A minibinder against a cytochrome c domain-containing protein

The target, from an Acidiferrobacteraceae bacterium, possibly one domain of the full protein: MLLTCFATNVQATTEAEQGFELARALCSRCHVIGDYNRMGGIGNSPSFPWMVKSLDWEERFRTFYTRRPHPVFVRVPGYPRWSDVDPYYPPFEIKPHEIELITEYAGTLR

The starting 88-residue minibinder: MRLFGLEIEVKSENVKLDEEEGDGILYQLKFDFQGREIVAVAFKGEKESEVVVLDNNNPILIFIVLNAENLEEIVEGILEKLDEYFSQ

Co-folded model of the target and the binder:
Amino acid sequence: MLLTCFATNVQATTEAEQGFELARALCSRCHVIGDYNRMGGIGNSPSFPWMVKSLDWEERFRTFYTRRPHPVFVRVPGYPRWSDVDPYYPPFEIKPHEIELITEYAGTLR
Amino acid sequence: MRLFGLEIEVKSENVKLDEEEGDGILYQLKFDFQGREIVAVAFKGEKESEVVVLDNNNPILIFIVLNAENLEEIVEGILEKLDEYFSQ
């Protein structure tokens, strides 16, 4: 009996799929991140499909946490907090490798 | 503090957004609105005050209040948006 199934869903969570789950959990309340929430998002938050059309989209995804309003809500280990005042809303942590995963997902939307 | 009949918890800090944006004031507001725990984060710049509003830690609104002179005008804008949002 061949055990070829072990190369399937159990180990087939790609970087792009992991990036999708991170974007869904962390970004999708504000951003449309793809077909998942095409009718979602809030305010003037640009969609991921729109954002990846720019020439510098990768760099902008990799540095998103430096641009408002992200510094209030997002903590990246090794990056100074924007403010010394503790937020009323608990920020969420995102690690640098997780930013890379979100960027990998966003690349699939090009 | 108390504005528009609401007891509002306020935190404020002078902040520098980046080299191009210059200085501003970061406001964080917490209050009850129709039985909901509302948190608002507002960056007051010279011409624009960018606001994010959360209902029980869930972001529900992002908008700009133009030419707000003070915190009271930002709060007025927030309440107007909340009335609109929850009236639907």

The site combined helical residues of the target (Arg29, Cys30, Val72, Phe73) with its loops around Ile42, at Arg68 and Pro69, and from Trp82 to Pro90. The binder met this surface mainly with its strands. All binding effects described here, like the structures behind them, were computed by a prediction model and not measured at the bench. Each design made swaps in the best binder so far, called the reference, and was judged against it. Swaps were kept only when a design became the new reference.

Design 1, Lys30Tyr with Phe43Ile, was predicted to boost binding and became the reference. Binder Phe43 had only grazed target Arg68, whereas isoleucine nestled against Arg68, Pro69, Val72 and Trp82. Position 30 stayed against target Tyr88. The smaller, branched side chain at 43 probably suited this largely nonpolar patch, though neither swap was tested alone.

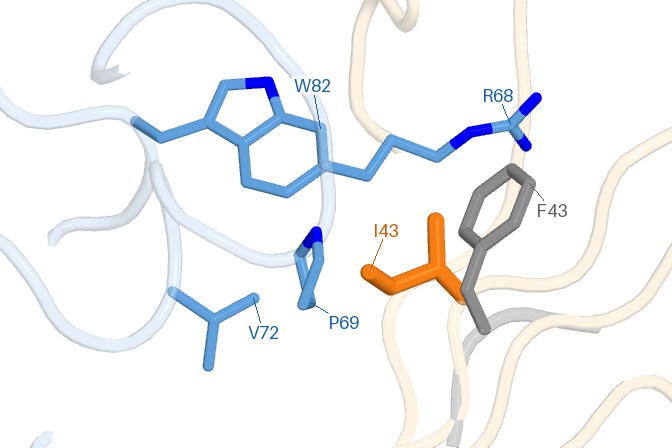
Phe43Ile, with the old side chain in gray, the new one in orange, and target Arg68, Pro69, Val72 and Trp82 in blue. The close-ups each come from a single predicted structure, whose polar contacts are dashed; the discussion ignores those that don't recur across predictions.

With Glu13Phe and Leu26Asn in design 2, the modelled interface deteriorated sharply. The binder could no longer be placed reliably. Its Glu13 had hydrogen-bonded to target Ser83, which a phenyl ring cannot do, while Leu26 had made only glancing contacts.

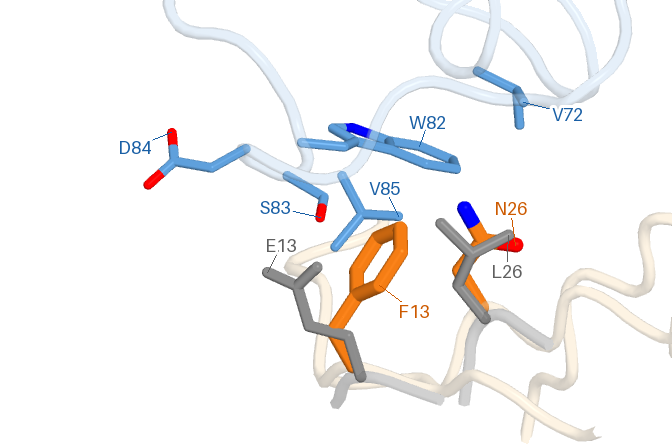
Glu13Phe and Leu26Asn, with target Val72 and Trp82 through Val85.

Design 3 paired Gln28Glu with Val52Phe and was predicted to weaken binding greatly. Binder Gln28 had hydrogen-bonded to the backbone of target Tyr88. Glutamate, charged and lacking the amide donor, found no lasting partner, and binder Lys11 also lost its hold on that loop. Phenylalanine at 52 additionally reached target Tyr89, evidently without compensating.

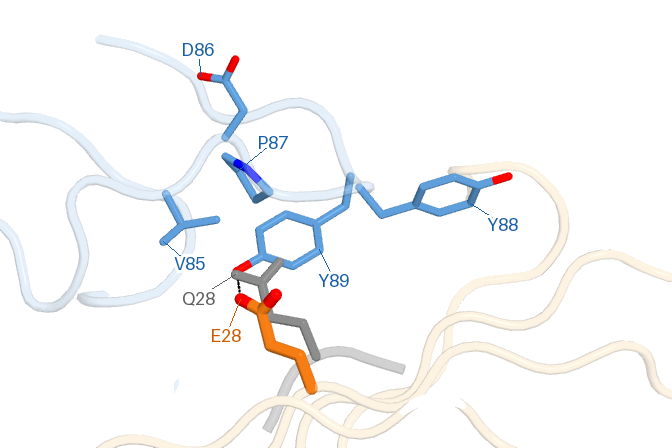
Gln28Glu beside target Val85 through Tyr89.

Val15Asp, Gln28Asn, Glu50Lys and Asn57Glu, in design 4, were predicted to be strongly deleterious. Binder Asp15 and Asp18 gained salt bridges to target Arg68, but position 50 lost its own. The shorter Asn28 missed the backbone of target Tyr88, and binder Lys16 and Leu17 let go of target Trp82. New salt bridges were no guarantee of a better design.

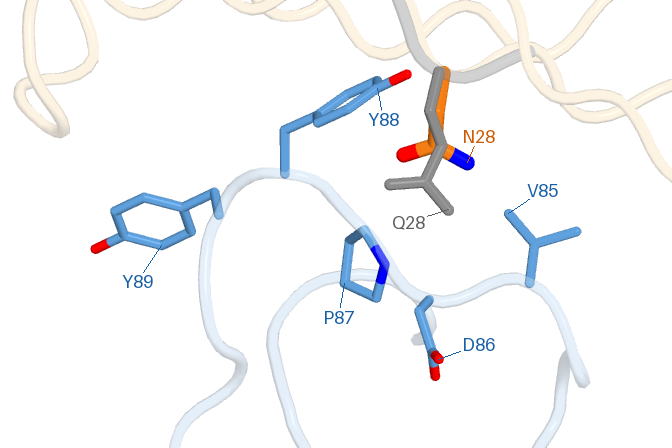
Gln28Asn with the target loop from Val85 to Tyr89.

Design 5, Leu26Gln and Leu29Met, was predicted to diminish binding. The glutamine gained a hydrogen bond to target Ser83, and position 29 remained peripheral. However, binder Val41 and Ile43 lost target Phe73 and Pro69, respectively, so the polar contact may have come at the expense of nonpolar packing.

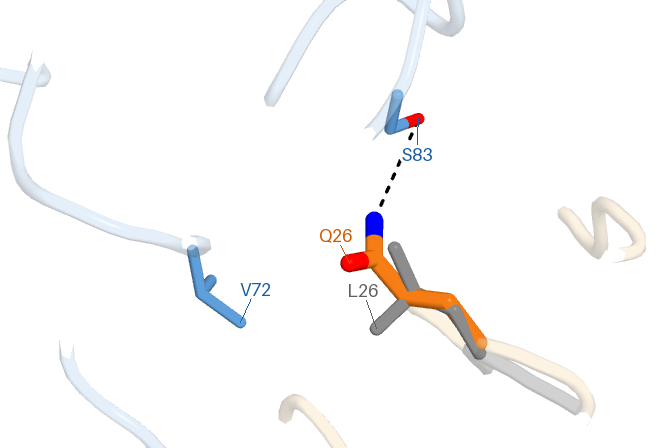
Leu26Gln with target Val72 and Ser83.

In design 6, Lys11Gln and Val41Thr made the modelled interface deteriorate markedly. Binder Lys11 had lain along target Val85 and Tyr88 while bonding to the Asp86 backbone; glutamine kept only Tyr88. Threonine at 41 retained target Val72 but lost Phe73 and Tyr89, perhaps because a hydroxyl suits those rings less than a methyl does.

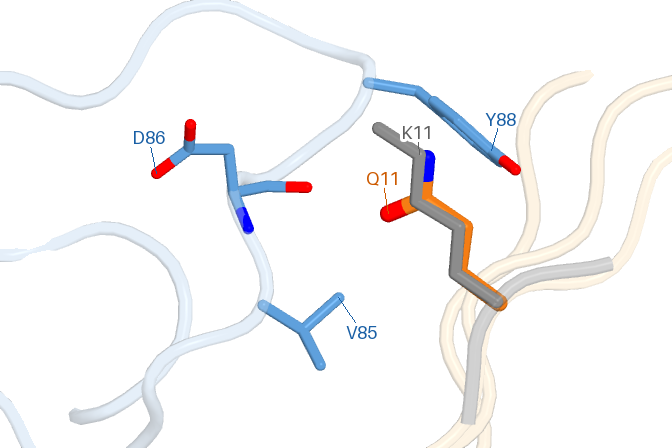
Lys11Gln with target Val85, Asp86 and Tyr88.

Design 7 carried Val10Ile and Glu21Ser, together predicted to be neutral, so the reference stood. Position 10 still just brushed target Tyr88. Serine gave up the salt bridge to target Arg68, suggesting that this particular charge pair was dispensable.

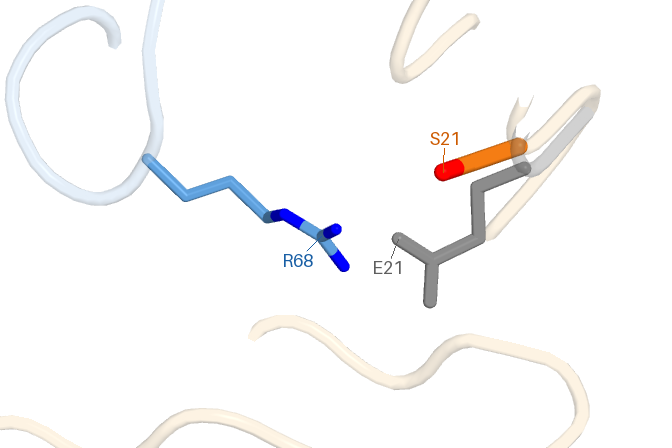
Glu21Ser beside target Arg68.

Lys11Leu, Leu26Met, Tyr30Phe and Ile62Met were predicted to weaken binding in design 8. Leucine at 11, with no amino group, lost the bond to target Asp86 as well as contact with Val85. Methionine at 62 traded target Cys30 for Ser45 and Pro69, while positions 26 and 30 changed little. The repeated loss at 11 was a plausible cause.

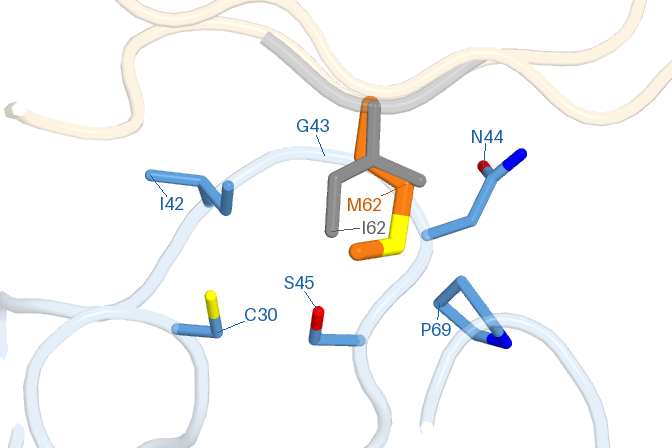
Ile62Met with target Cys30, Ile42 through Ser45, and Pro69.

Design 9, Lys16Met with Ile43Glu, was predicted to be severely deleterious. No dependable complex emerged. Binder Lys16 had bonded to target Trp82 through its backbone, which methionine could also offer, so suspicion fell more on placing a carboxylate against target Pro69, Val72 and Trp82.

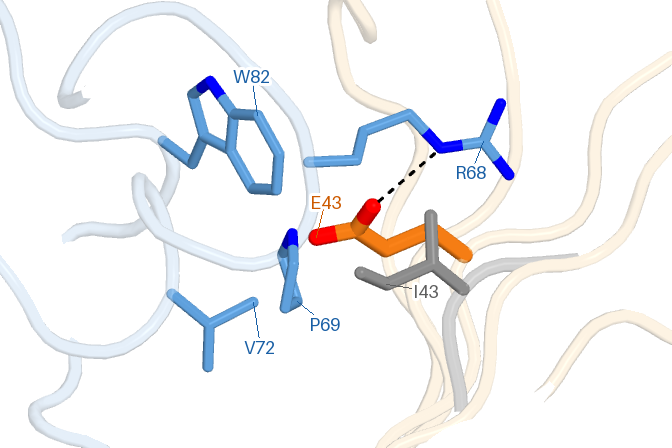
Ile43Glu with target Arg68, Pro69, Val72 and Trp82.

Design 10 introduced Lys11Phe and Asn57Thr, which were predicted to diminish binding greatly. Phenylalanine kept target Val85 but lost Tyr88 and the Asp86 backbone, and position 57 came away from target Pro90. Hydrophobic bulk seemed a poor substitute for lysine's flexible stem and polar tip.

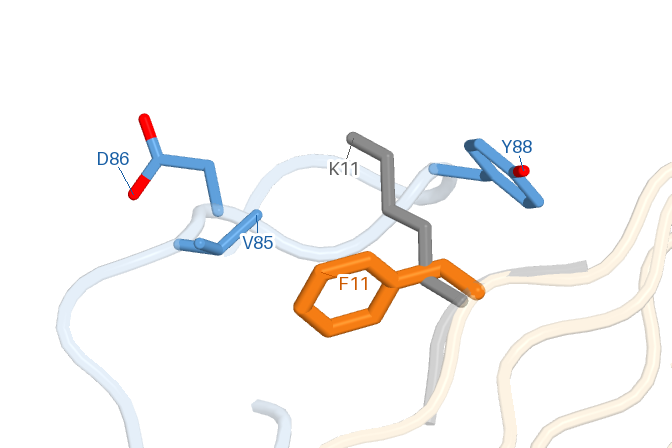
Lys11Phe beside target Val85, Asp86 and Tyr88.

With Val10Leu, Glu13Val, Val15Thr and Asn57Tyr in design 11, the modelled interface deteriorated drastically. The binder's placement was too uncertain to read new contacts. As in design 2, position 13 had lost a side chain able to hydrogen-bond to target Ser83, though any of the swaps could have contributed.

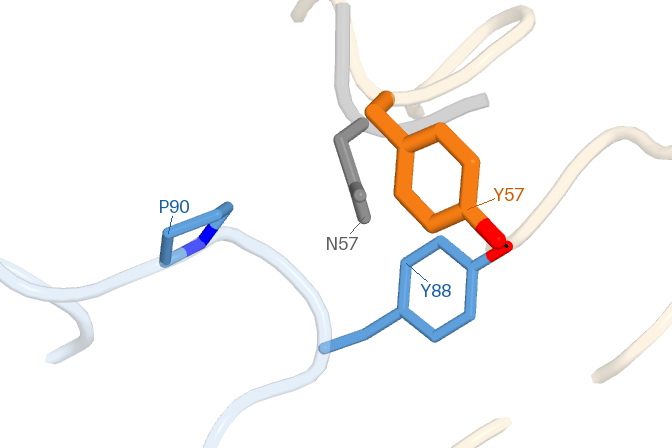
Asn57Tyr with target Tyr88 and Pro90.

Design 12 combined Glu9Arg, Val15Met, Glu21Asn and Val39Ile and was predicted to be deleterious. Position 9 lost a hydrogen bond to target Tyr88, and position 21 its salt bridge to target Arg68. The larger residues at 15 and 39 found no new partners, while binder Lys16 and Leu17 parted from target Trp82, possibly displaced by the methionine.

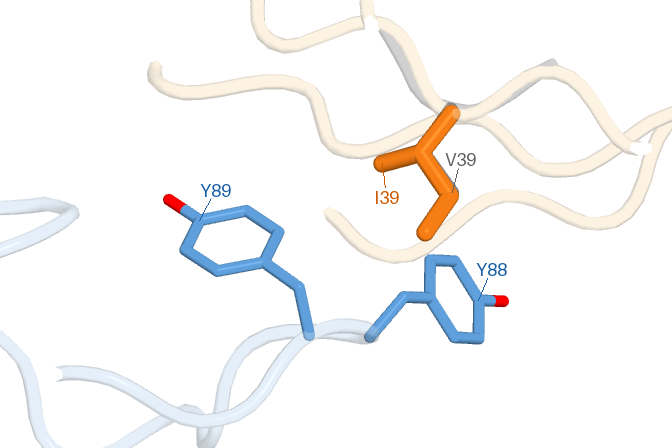
Val39Ile with target Tyr88 and Tyr89.

Ser12Gln, Gln28His, Tyr30Lys and Ile62Phe were predicted to strengthen binding, making design 13 the reference. Binder His28 gave up the backbone bond to target Tyr88 but lay against Val85, Pro87 and Tyr88, and the restored binder Lys30 still met that tyrosine. Binder Phe62 left target Cys30, kept Ile42 and added Pro69 and Asn44, pairing with the latter backbone to backbone. Position 12 only skimmed target Val85. The two new rings may have fitted the loops more closely, but the credit could not be divided.

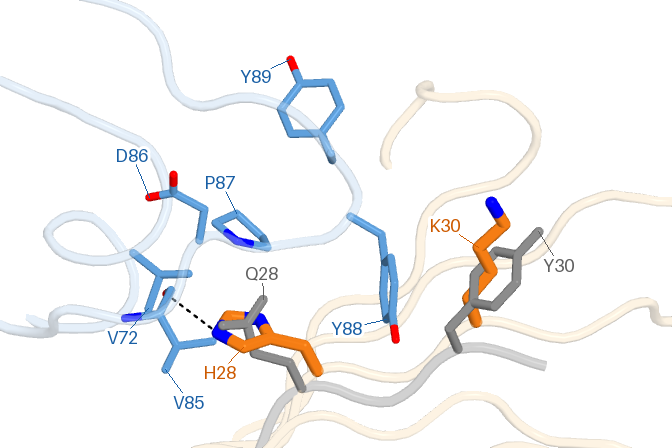
Gln28His and Tyr30Lys, with target Val72 and Val85 through Tyr89.

Design 14, Ile43Glu and Leu54Tyr, was predicted to weaken binding severely. The glutamate formed a salt bridge to target Arg68, and the tyrosine a hydrogen bond to target Tyr89. Yet position 43 lost target Pro69, and binder Val41 and Val52 both lost target Phe73. Together with design 9, this suggested that 43 needed a nonpolar residue despite the nearby arginine.

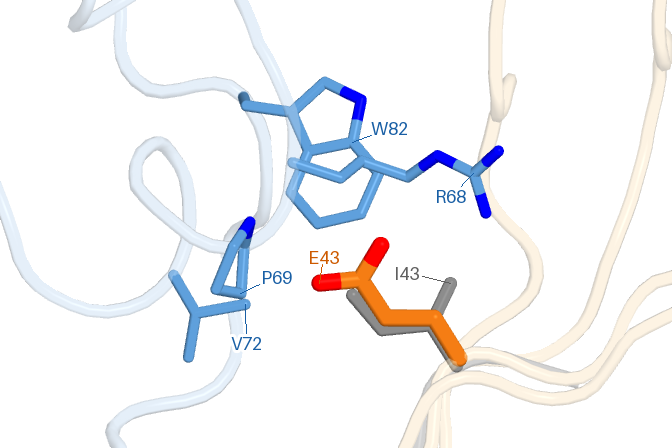
Ile43Glu among target Arg68, Pro69, Val72 and Trp82.

Following Val52Thr and Phe63Tyr in design 15, the modelled interface deteriorated. Binder Tyr63 engaged target Asn44 and Pro69, but the more polar Thr52 lost that proline. Binder Pro59 also left target Arg29 and Cys30, and binder Phe62 left target Ile42. The losses apparently outweighed the gains.

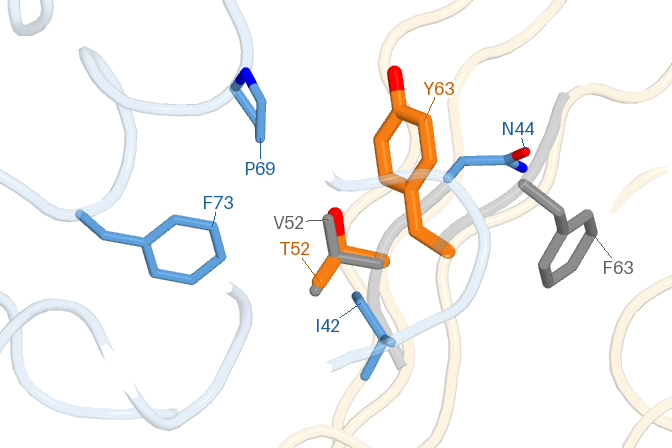
Val52Thr and Phe63Tyr, with target Ile42, Asn44, Pro69 and Phe73.

Design 16 brought Glu21Lys and Phe62Arg, predicted to diminish binding sharply. The lysine put a positive charge beside target Arg68, and binder Leu17 lost its grip there. Arginine at 62 bonded to target Ser45 but forfeited the backbone pairing with Asn44. Reversing the charge at 21 may have cost more than removing it had, although the swap at 62 could equally be responsible.

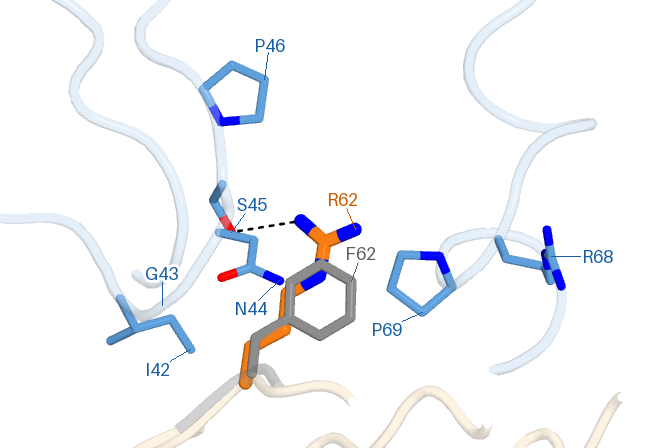
Phe62Arg with target Ile42 through Pro46, Arg68 and Pro69.

Glu13Lys, Glu21Ile, Leu26Lys and His28Gln, in design 17, were predicted to be highly deleterious. The binder found no trustworthy placement. Positions 13, 26 and 28 had all held the target loop between Trp82 and Tyr88, and once again an uncertain complex accompanied loss of the acid at 13.

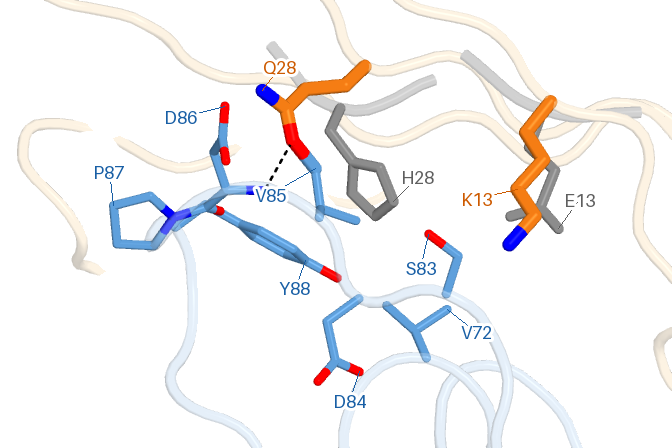
His28Gln and Glu13Lys, with target Val72 and Ser83 through Tyr88.

In design 18, Ile43His and Leu61Val were predicted to weaken binding. Histidine kept target Arg68 and Pro69, but both it and binder Val15 lost target Trp82. Position 61 stayed marginal, so the likelier cause was a flat, polar ring filling the space less well than isoleucine.

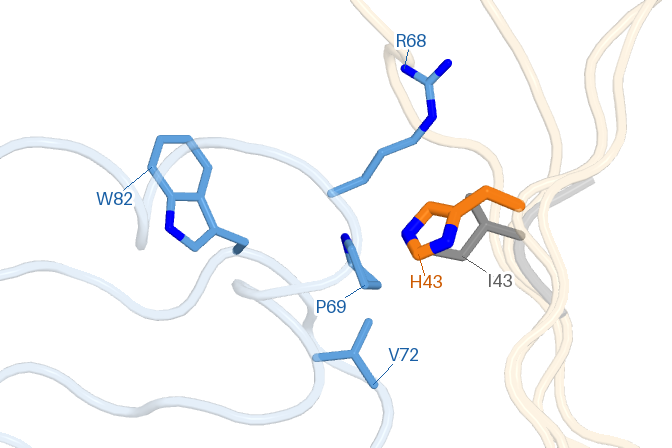
Ile43His with target Arg68, Pro69, Val72 and Trp82.

With Glu13Asp and Glu48Lys, the modelled interface improved, and design 19 became the reference. Binder Glu13 had bonded to the backbone of target Asp84 and Val85 while sitting near Asp84's negative charge. The shorter aspartate bonded to target Ser83 instead, plausibly easing repulsion. Binder Lys48 approached the like charge of target Arg68, which offered no explanation for the gain.

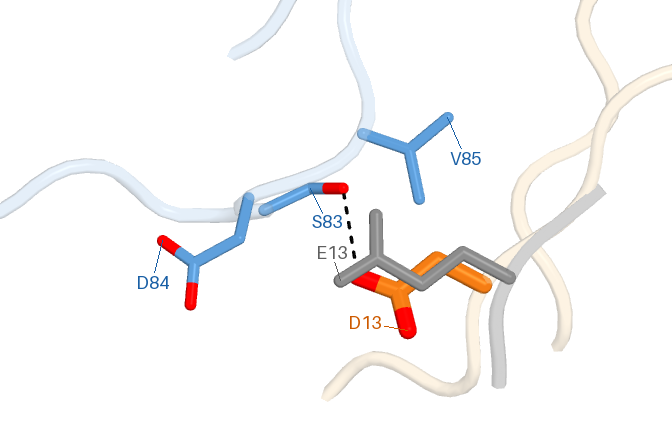
Glu13Asp with target Ser83, Asp84 and Val85.

Design 19 was the best overall, with a confidently modelled interface and predicted binding far better than at the start. It carried Ser12Gln, Glu13Asp, Gln28His, Phe43Ile, Glu48Lys and Ile62Phe, position 30 having returned to lysine.

Its sequence: MRLFGLEIEVKQDNVKLDEEEGDGILYHLKFDFQGREIVAVAIKGEKKSEVVVLDNNNPILFFIVLNAENLEEIVEGILEKLDEYFSQ

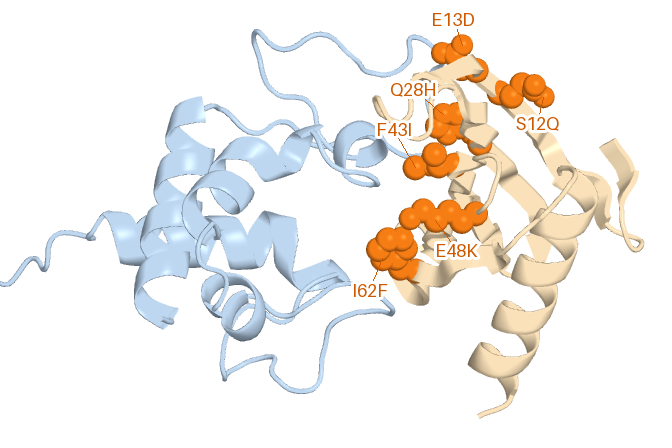
The whole final complex, with the target in pale blue, the binder in pale orange, and side chains that differ from the start as orange spheres.

Because swaps always came in groups, the preferences at single positions remain inferences. The predictions favored a nonpolar center, with binder Val39, Val41, Ile43 and Val52 covering target Pro69, Val72, Phe73, Trp82, Tyr88 and Tyr89. Along the target's long loop, they favored a binder with lysine at 11 to reach the backbone, an acid at 13 (aspartate in the best design), valine at 15, leucine at 26 and histidine at 28. Binder Phe62 suited the patch at target Ile42 and Asn44. Binder Asp18, Glu21 and Glu50 paired with target Arg68, though the bridge from 21 appeared expendable.

The predictions disfavored designs with polar or charged residues at binder positions 26, 41, 43 and 52, replacements for Lys11, loss of the acid at 13, or positive charges at 21 and 62 together. An added hydrogen bond or salt bridge repeatedly failed to make up for lost nonpolar packing.